# Designing a minibinder against a mitochondrial-like isocitrate dehydrogenase [NADP]

The surface that the binder covers is built mostly from helices, with a few loops at its edges. It belongs to a mitochondrial-like isocitrate dehydrogenase [NADP], and the sequence used may be just one domain of that protein.

Target sequence: MCRPQGNPTSTNPIASIFAWTRGLEHRGKLDGNQDLVKFCQTLEQACIDTVDSGKMTKDLAGCVYGGMANVKPGQYLYTMDFLEAIEEELKRKMGN

Starting minibinder, 82 residues: QSKSKKEIILELYKKGDPEFAEFLKNFKDDNLPESMIEIFKFLIKQLGFSPEFLFKIFKKLVKNNPELLEYFEKAKLELESQ

Structure prediction before any mutation:
Amino acid sequence: MCRPQGNPTSTNPIASIFAWTRGLEHRGKLDGNQDLVKFCQTLEQACIDTVDSGKMTKDLAGCVYGGMANVKPGQYLYTMDFLEAIEEELKRKMGN
Amino acid sequence: QSKSKKEIILELYKKGDPEFAEFLKNFKDDNLPESMIEIFKFLIKQLGFSPEFLFKIFKKLVKNNPELLEYFEKAKLELESQ
């Protein structure tokens, strides 16, 4: 998901995150690694809660507001700002 | 025609299946220690998460696996040198 230096992008990485967390959560349950299971579940929930709070990339906002033409400048974040919001929520949920 | 945010997230996951197939070629789900290190690198390098925050979390996850702790420390040094 890294992009060349230039104009900022506004696409979401949630699908990549969930691919990792779903695989590692399953493995954590098999191995009895509850700390890994908790981490995966918490990162997934941080993604969900960030979007539910109204912080989302433009492509997500297009889905929420019924089309890209309905998206206003204050209704979305660029990808890196979206990722920072997810990390902030993850820190909060993990006690940091 | 609005959809819940959870439904939107699940649809994006399904739409990304071809992209995930290419991404997952480097995912080594047969070896948990290596897979944990690869997600650690992914979160830092691709998502830009704070290494210091993730060090605290991942140190706890690897504390009982000396081989994985060694991989974690090498990955940490590599990322700090960039």
């Amino acid at each position: 998901m890294c992009r060349p230096q230039g104009n900022p992008t506004s696409t979401n990485p949630i699908a990549s995150i969930f691919a990792w967390t779903r695989g590692l959560e399953h493995r954590g349950k098999l191995d009895g690694n509850q700390d890994l299971v908790k981490f995966c579940q918490t990162l997934e929930q941080a993604c969900i809660d960030t979007v539910d709070s109204g912080k989302m990339t433009k492509d997500l906002a297009g889905c929420v507001y019924g089309g890209m033409a309905n998206v206003k400048p204050g209704q979305y974040l660029y990808t890196m700002d979206f990722l920072e919001a997810i990390e902030e929520e993850l820190k909060r949920k993990m006690g940091n | 025609q609005s959809k819940s945010k959870k439904e939107i997230i699940l649809e994006l996951y399904k739409k990304g299946d071809p992209e995930f197939a290419e991404f997952l070629k480097n995912f080594k789900d047969d070896n948990l220690p290596e897979s944990m290190i690869e997600i650690f690198k992914f979160l830092i390098k691709q998502l830009g998460f704070s290494p210091e925050f993730l060090f605290k979390i991942f140190k706890k996850l690897v504390k009982n696996n000396p081989e994985l702790l060694e991989y974690f420390e090498k990955a940490k040094l590599e990322l700090e040198s960039q």

All structures and outcomes here are computer predictions, not measurements. Each candidate makes one or more swaps in the working design, the best binder so far, and is compared with it.

## 1. Positions 23, 32 and 48

Swapping phenylalanine 23 to lysine, leucine 32 to glutamine and glycine 48 to leucine is computed to be unfavorable. The positions lie in the binder's first helix, second helix and a loop, respectively. Neither this candidate nor the starting design docks convincingly, so contacts offer no explanation. The starting design stays.

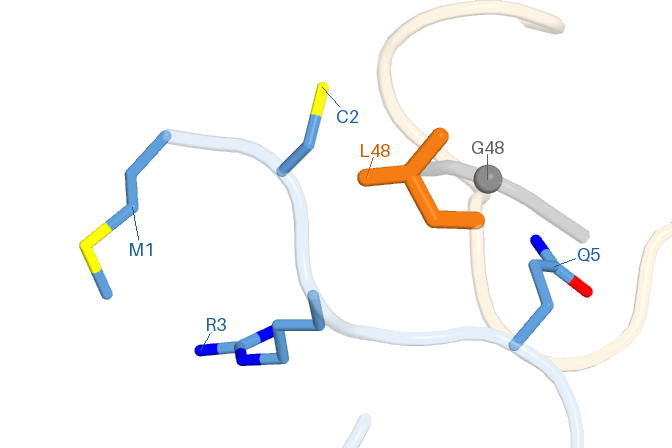
Glycine 48 to leucine near target Met1, Cys2, Arg3 and Gln5, with the old binder overlaid on the new pose, the old residue gray, the new one orange and the target blue. In every panel, a dashed line is a polar contact in that particular model; the text counts only contacts that most of the models share.

## 2. Position 24

With leucine 24 to methionine, the binder is predicted to bind more tightly. The earlier placement is uncertain, but this first-helix residue now rests against target Gly23. Flexible methionine may suit the shallow surface that a glycine leaves. The swap is kept.

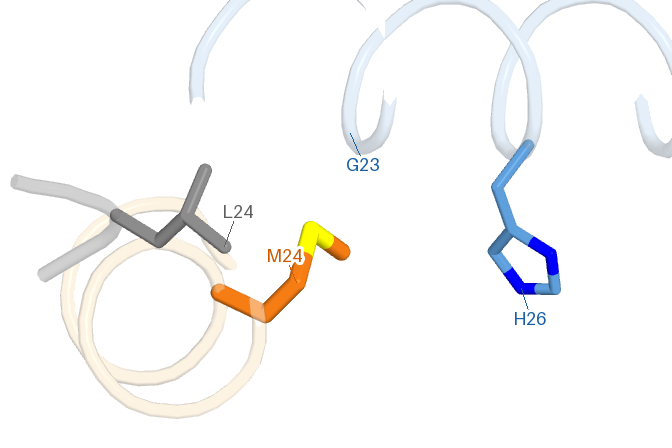
Leucine 24 to methionine beside target Gly23 and His26, with the old binder overlaid on the new pose.

## 3. Position 13

Tyrosine 13 to arginine, also in the first helix, outperforms the working design in silico. Both residues lie against target Phe18 and Arg22 and hydrogen-bond to the latter, arginine through a backbone contact. Arginine adds a salt bridge to target Glu44, and binder Asp17 gains one to target Arg22. These pairings plausibly outweigh placing two positive charges close together. Arg13 is carried forward.

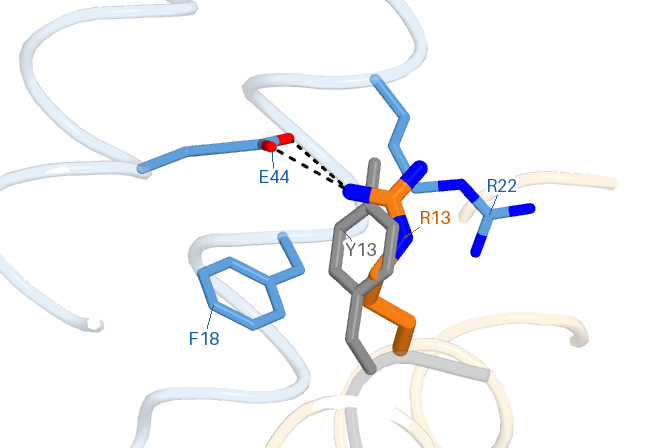
Tyrosine 13 to arginine with target Phe18, Arg22 and Glu44.

## 4. Positions 16, 39 and 61

Glycine 16 to serine, isoleucine 39 to phenylalanine and leucine 61 to isoleucine together give what is expected to be a stronger binder. In the first helix, glycine only grazes the target, whereas serine nestles against target Ala15, Phe18 and Ala19 and hydrogen-bonds to Arg22. In the second, the new ring retains target Trp20 and Leu24 and also reaches target Phe39. In the third, Ile61 keeps leucine's contacts with target Asp35, Leu36 and Phe39, adding a backbone hydrogen bond to Asn33. All three are kept, though their separate contributions are unknown.

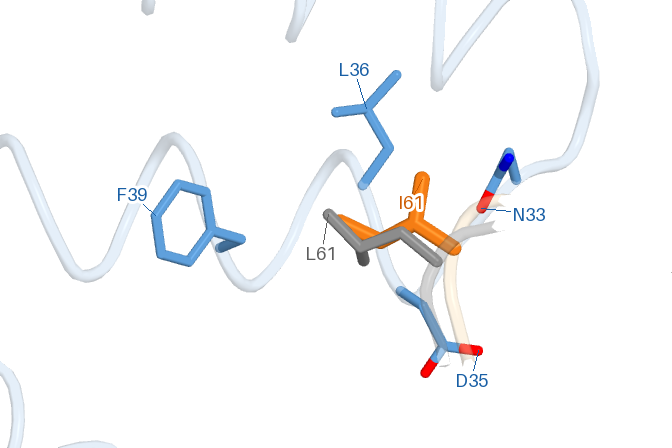
Leucine 61 to isoleucine with target Asn33, Asp35, Leu36 and Phe39.

## 5. Positions 19, 53 and 60

Glutamate 19 to lysine, phenylalanine 53 to tyrosine and lysine 60 to glutamine leave predicted binding about the same. Binder position 19 trades its hydrogen bond to target Ser16 for contact with Ala19. In the third helix, Tyr53 still meets target Leu90, Lys91 and Asn96 but loses Glu87, while binder Gln60 hydrogen-bonds to target Asp35. Gains and losses may cancel, and none of the swaps is adopted.

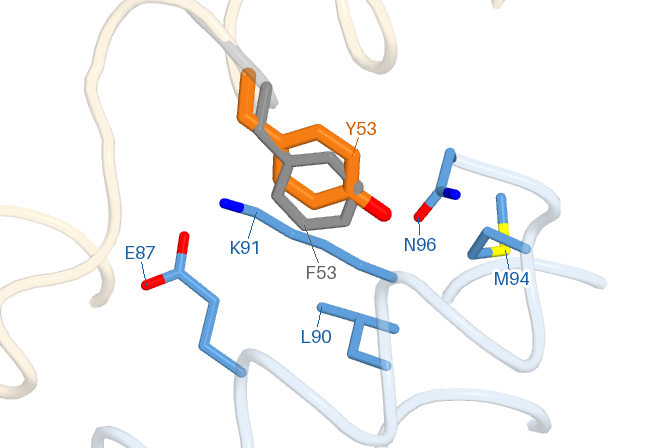
Phenylalanine 53 to tyrosine near target Glu87, Leu90, Lys91, Met94 and Asn96.

## 6. Position 5

Lysine 5 to aspartate is predicted to bind more weakly. Early in the first helix, lysine lies along target Val51 and Asp52. The shorter aspartate loses Val51 and puts a negative charge beside Asp52, a likely source of repulsion. Binder Ile9 also leaves target Val51. Lysine stays.

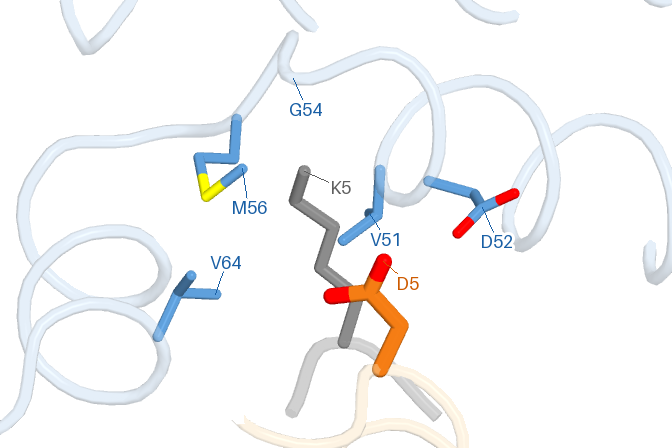
Lysine 5 to aspartate near target Val51 and Asp52.

## 7. Position 2

Serine 2 to proline is computed to be neutral. In the binder's opening loop, serine skims target residues Cys63 to Gly66, and proline settles against Gly66. This peripheral contact seems to matter little, and serine remains.

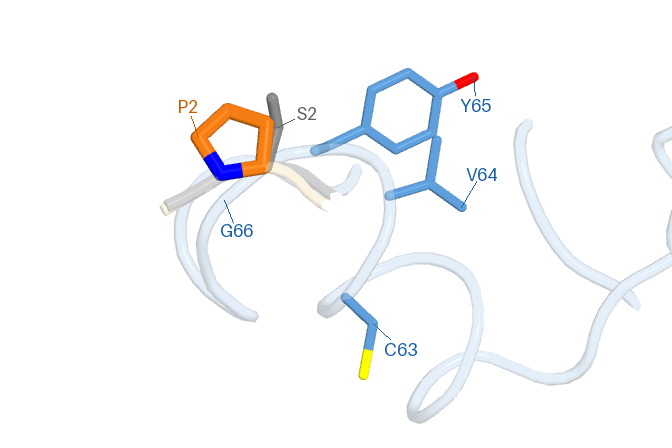
Serine 2 to proline beside target Cys63, Val64, Tyr65 and Gly66.

## 8. Positions 3, 16 and 46

Combining lysine 3 to leucine, serine 16 to glycine and glutamine 46 to glutamate underperforms in silico. Loop position 3 keeps its backbone hydrogen bond with target Cys63, and second-helix position 46 only brushes target Leu83 either way. Glycine gives up serine's snug fit and its hydrogen bond to target Arg22, making it the likeliest cause, though it is not tested alone. The swaps are dropped.

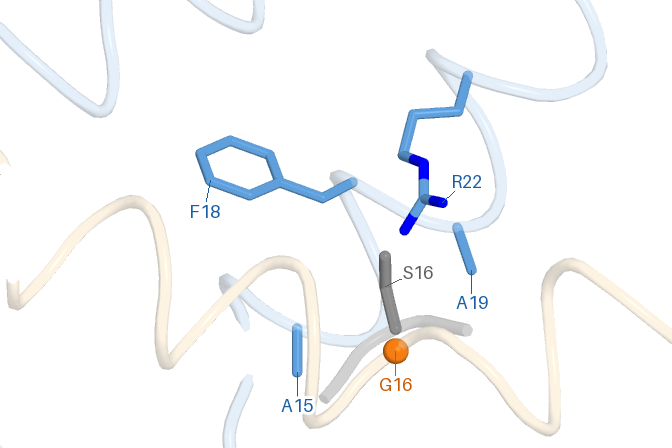
Serine 16 to glycine with target Ala15, Phe18, Ala19 and Arg22.

## 9. Positions 3, 23, 30 and 32

A candidate with lysine 3 to methionine, phenylalanine 23 to leucine, aspartate 30 to methionine and leucine 32 to proline is predicted to bind better. Binder Met3 adds side-chain contact with target Cys63 to the existing backbone bond. At position 23, phenylalanine covers target Trp20, Gly23 and Leu24, while leucine sits on Ala19 and Trp20. Binder Phe27 moves from target Arg27 onto Trp20. Loop residue Met30 grazes target Arg27, which binder position 32 still contacts as proline.

Closer nonpolar packing around target Trp20 and Cys63 may explain the gain, but no single swap can be credited. All four enter the working design.

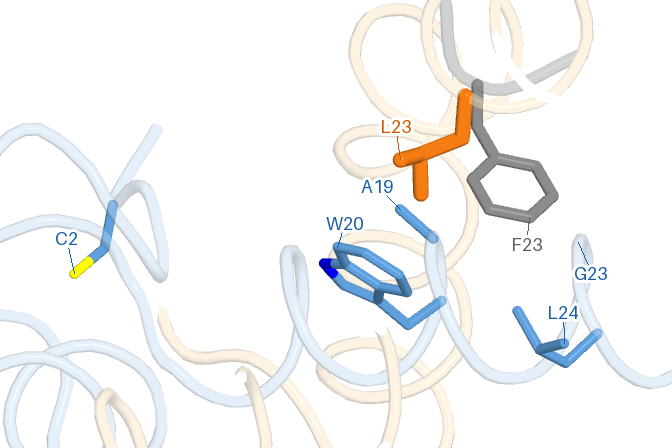
Phenylalanine 23 to leucine near target Ala19, Trp20, Gly23 and Leu24.

## 10. Positions 1, 49 and 61

Glutamine 1 to threonine, phenylalanine 49 to lysine and isoleucine 61 to tyrosine are computed to be strongly unfavorable. The binder's tip loosens from target Gly66. Loop residue Phe49 lies against target Leu43, Glu87 and Leu90, whereas lysine hardly reaches Glu87. Binder Tyr61 keeps target Phe39 but exchanges Asn33, Asp35 and Leu36 for Lys38 and Met94. Lost hydrophobic packing probably contributes, and the set is discarded.

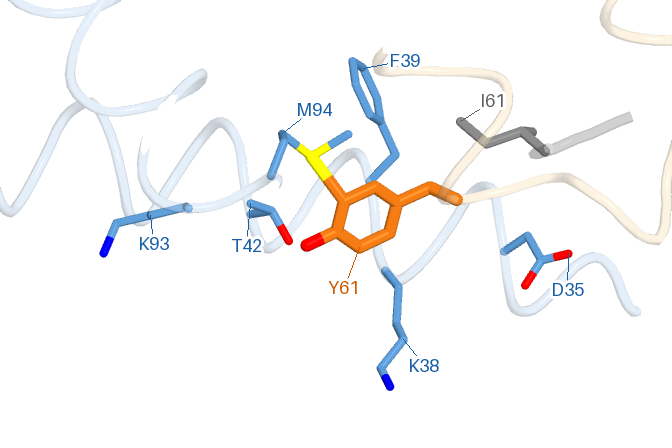
Isoleucine 61 to tyrosine near target Asp35, Lys38, Phe39 and Met94, with the old binder overlaid on the new pose.

## 11. Position 16

Serine 16 to glutamate is expected to make a much weaker binder. Although target Arg22 offers an opposite charge nearby, glutamate finds no stable contact, and serine's packing and hydrogen bond vanish. The salt bridge from binder Asp17 and the backbone bond from binder Met3 go too. The site appears too tight for a long, charged side chain, so serine stays.

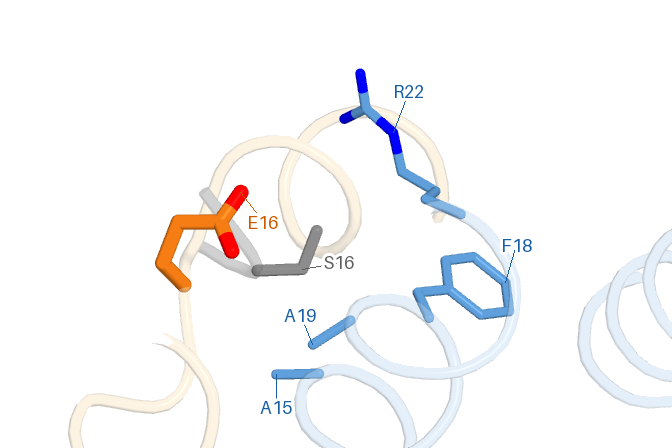
Serine 16 to glutamate with target Ala15, Phe18, Ala19 and Arg22.

## 12. Position 36

Methionine 36 to isoleucine is predicted to bind worse. This second-helix residue keeps target Leu36 and adds Leu24 and Arg27, so its own contacts do not explain the result. Its branched shape may disturb neighbors, since binder Phe27 loses target Trp20 and binder Ile61 loses target Phe39. Methionine is retained.

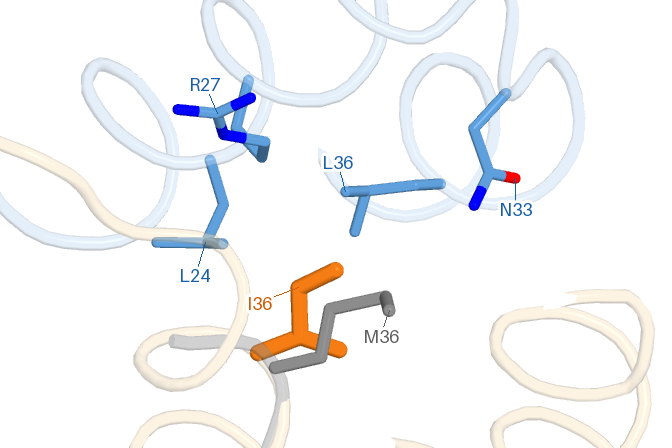
Methionine 36 to isoleucine near target Leu24, Arg27, Asn33 and Leu36.

## 13. Positions 20, 50, 57 and 58

Phenylalanine 20 to tryptophan, serine 50 to threonine, isoleucine 57 to lysine and phenylalanine 58 to alanine underperform as a group in silico. In the first helix, position 20 keeps target Ala19 and Arg22 but loses Gly23. In the third, alanine gives up the ring's contact with target Phe39. Binder Thr50 and Lys57 add hydrogen bonds to target Glu87 and the Met94 backbone, respectively, apparently without making up for the lost packing. None is kept.

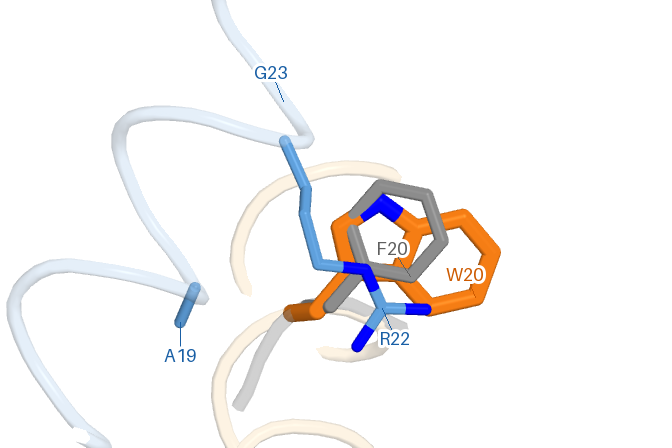
Phenylalanine 20 to tryptophan, one of this candidate's swaps, with target Ala19, Arg22 and Gly23.

## 14. Position 20

Phenylalanine 20 to tyrosine makes essentially no difference to predicted binding. Both rings cover target Ala19, Arg22 and Gly23, and the hydroxyl adds no hydrogen bond to the target. The working design keeps phenylalanine.

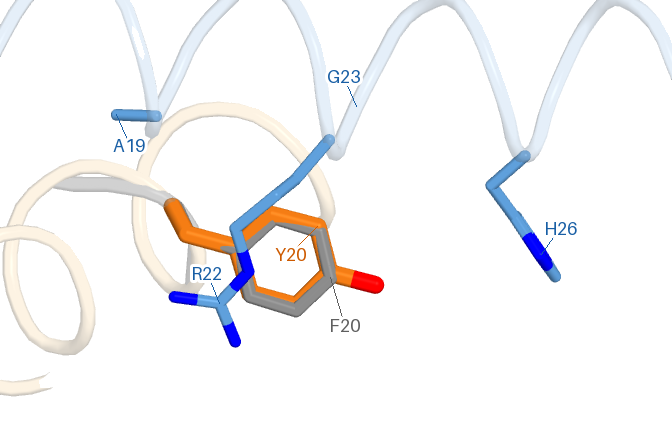
Phenylalanine 20 to tyrosine near target Ala19, Arg22, Gly23 and His26.

## 15. Position 27

With phenylalanine 27 to leucine, the binder is predicted to bind more weakly. This first-helix ring spans target Trp20, Gly23 and Leu24, but leucine reaches only Gly23. Hydrophobic character alone seems insufficient without the ring's breadth, and phenylalanine stays.

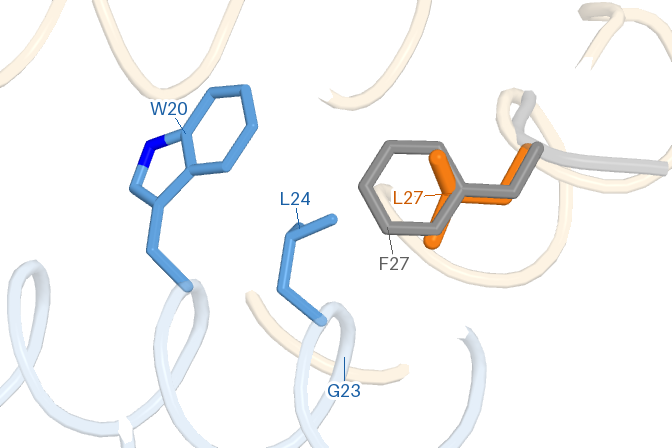
Phenylalanine 27 to leucine with target Trp20, Gly23 and Leu24.

## 16. Position 39

Phenylalanine 39 to lysine is predicted to bind far worse. By this stage the ring sits among target Trp20, Leu24, Leu36, Phe39 and Cys40. Lysine merely brushes Trp20, the binder shifts position, and binder Phe42 loses target Ser16 and Ile17. Burying a charge in this nonpolar pocket is probably too costly. The swap is rejected.

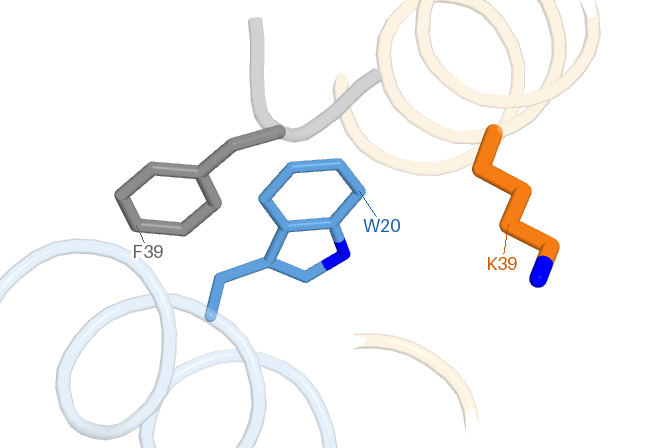
Phenylalanine 39 to lysine beside target Trp20, with the old binder overlaid on the new pose.

## 17. Position 20

On its own, phenylalanine 20 to tryptophan is computed to be unfavorable. As in candidate 13, contact with target Gly23 disappears while Ala19 and Arg22 remain. Since tyrosine is tolerated, this surface seems to fit a single ring better than a fused pair. Phenylalanine is retained.

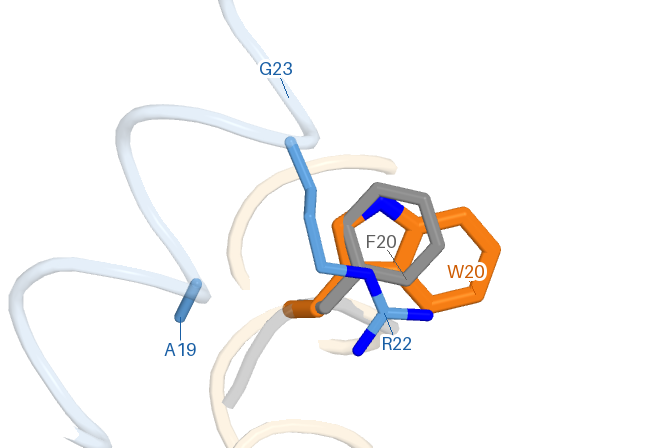
Phenylalanine 20 to tryptophan with target Ala19, Arg22 and Gly23.

## 18. Position 23

Leucine 23 to tyrosine is expected to give a weaker binder. Tyrosine preserves the contacts with target Ala19 and Trp20 and even hydrogen-bonds to Trp20, so the contacts leave the outcome unexplained. Leucine stays.

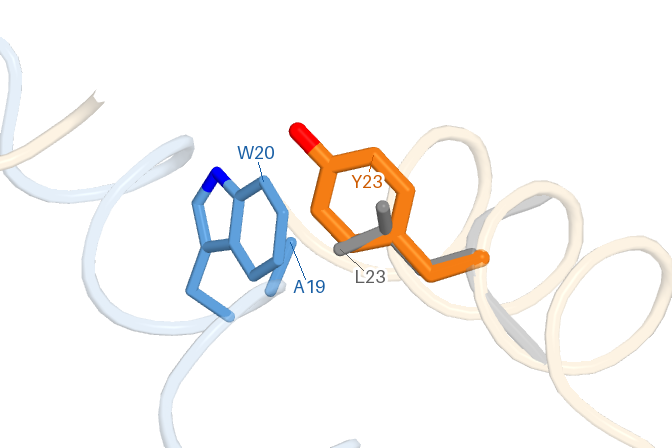
Leucine 23 to tyrosine with target Ala19 and Trp20.

## 19. Positions 1, 15, 47 and 57

Glutamine 1 to asparagine, lysine 15 to arginine, leucine 47 to lysine and isoleucine 57 to leucine are predicted to bind much more weakly together. Binder Asn1 leaves target Gly66 to hydrogen-bond with the Asp52 backbone, and first-helix position 15 goes from glancing contacts to a salt bridge with target Asp59. However, second-helix position 47 loses target Ile17 and Leu83, position 57 loses target Met94, and binder Met3 loses its backbone bond to target Cys63. The new polar contacts seem unable to offset these losses, and the swaps are dropped.

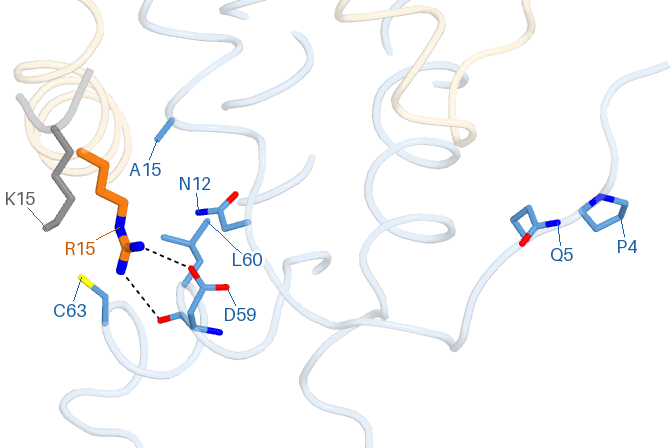
Lysine 15 to arginine near target Pro4, Gln5, Ala15 and Asp59.

## The best design

Candidate 9, which also carries the swaps from candidates 2, 3 and 4, is the best overall. It is predicted to bind far more tightly than the starting design, with a confidently modelled interface.

Its sequence: QSMSKKEIILELRKKSDPEFAELMKNFKDMNPPESMIEFFKFLIKQLGFSPEFLFKIFKKIVKNNPELLEYFEKAKLELESQ

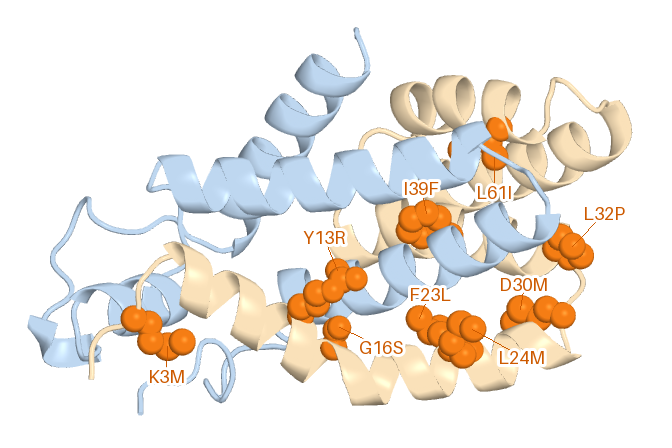
The whole final complex, with the target pale blue, the binder pale orange and side chains that differ from the start as orange spheres.

## What this target wants from a binder

The predictions favor broad nonpolar coverage of target Trp20, Leu24, Leu36 and Phe39. Phenylalanines at binder positions 27 and 39 carry much of it, supported by leucine at 23 and methionine at 36. Around target Gly23, they favor methionine at binder position 24 and phenylalanine or tyrosine at 20. Binder Leu47, Phe49, Ile57, Phe58 and Ile61 extend the hydrophobic surface, although the evidence for them comes only from combined swaps.

The favored polar residues are a small serine at binder position 16 beside target Arg22, arginine at 13 to reach target Glu44, and lysine at 5 beside target Asp52. The predictions argue against acidic residues at binder positions 5 and 16, tryptophan at 20, tyrosine at 23, leucine at 27, isoleucine at 36 and lysine at 39. More generally, they disfavor giving up hydrophobic packing for an extra hydrogen bond or salt bridge.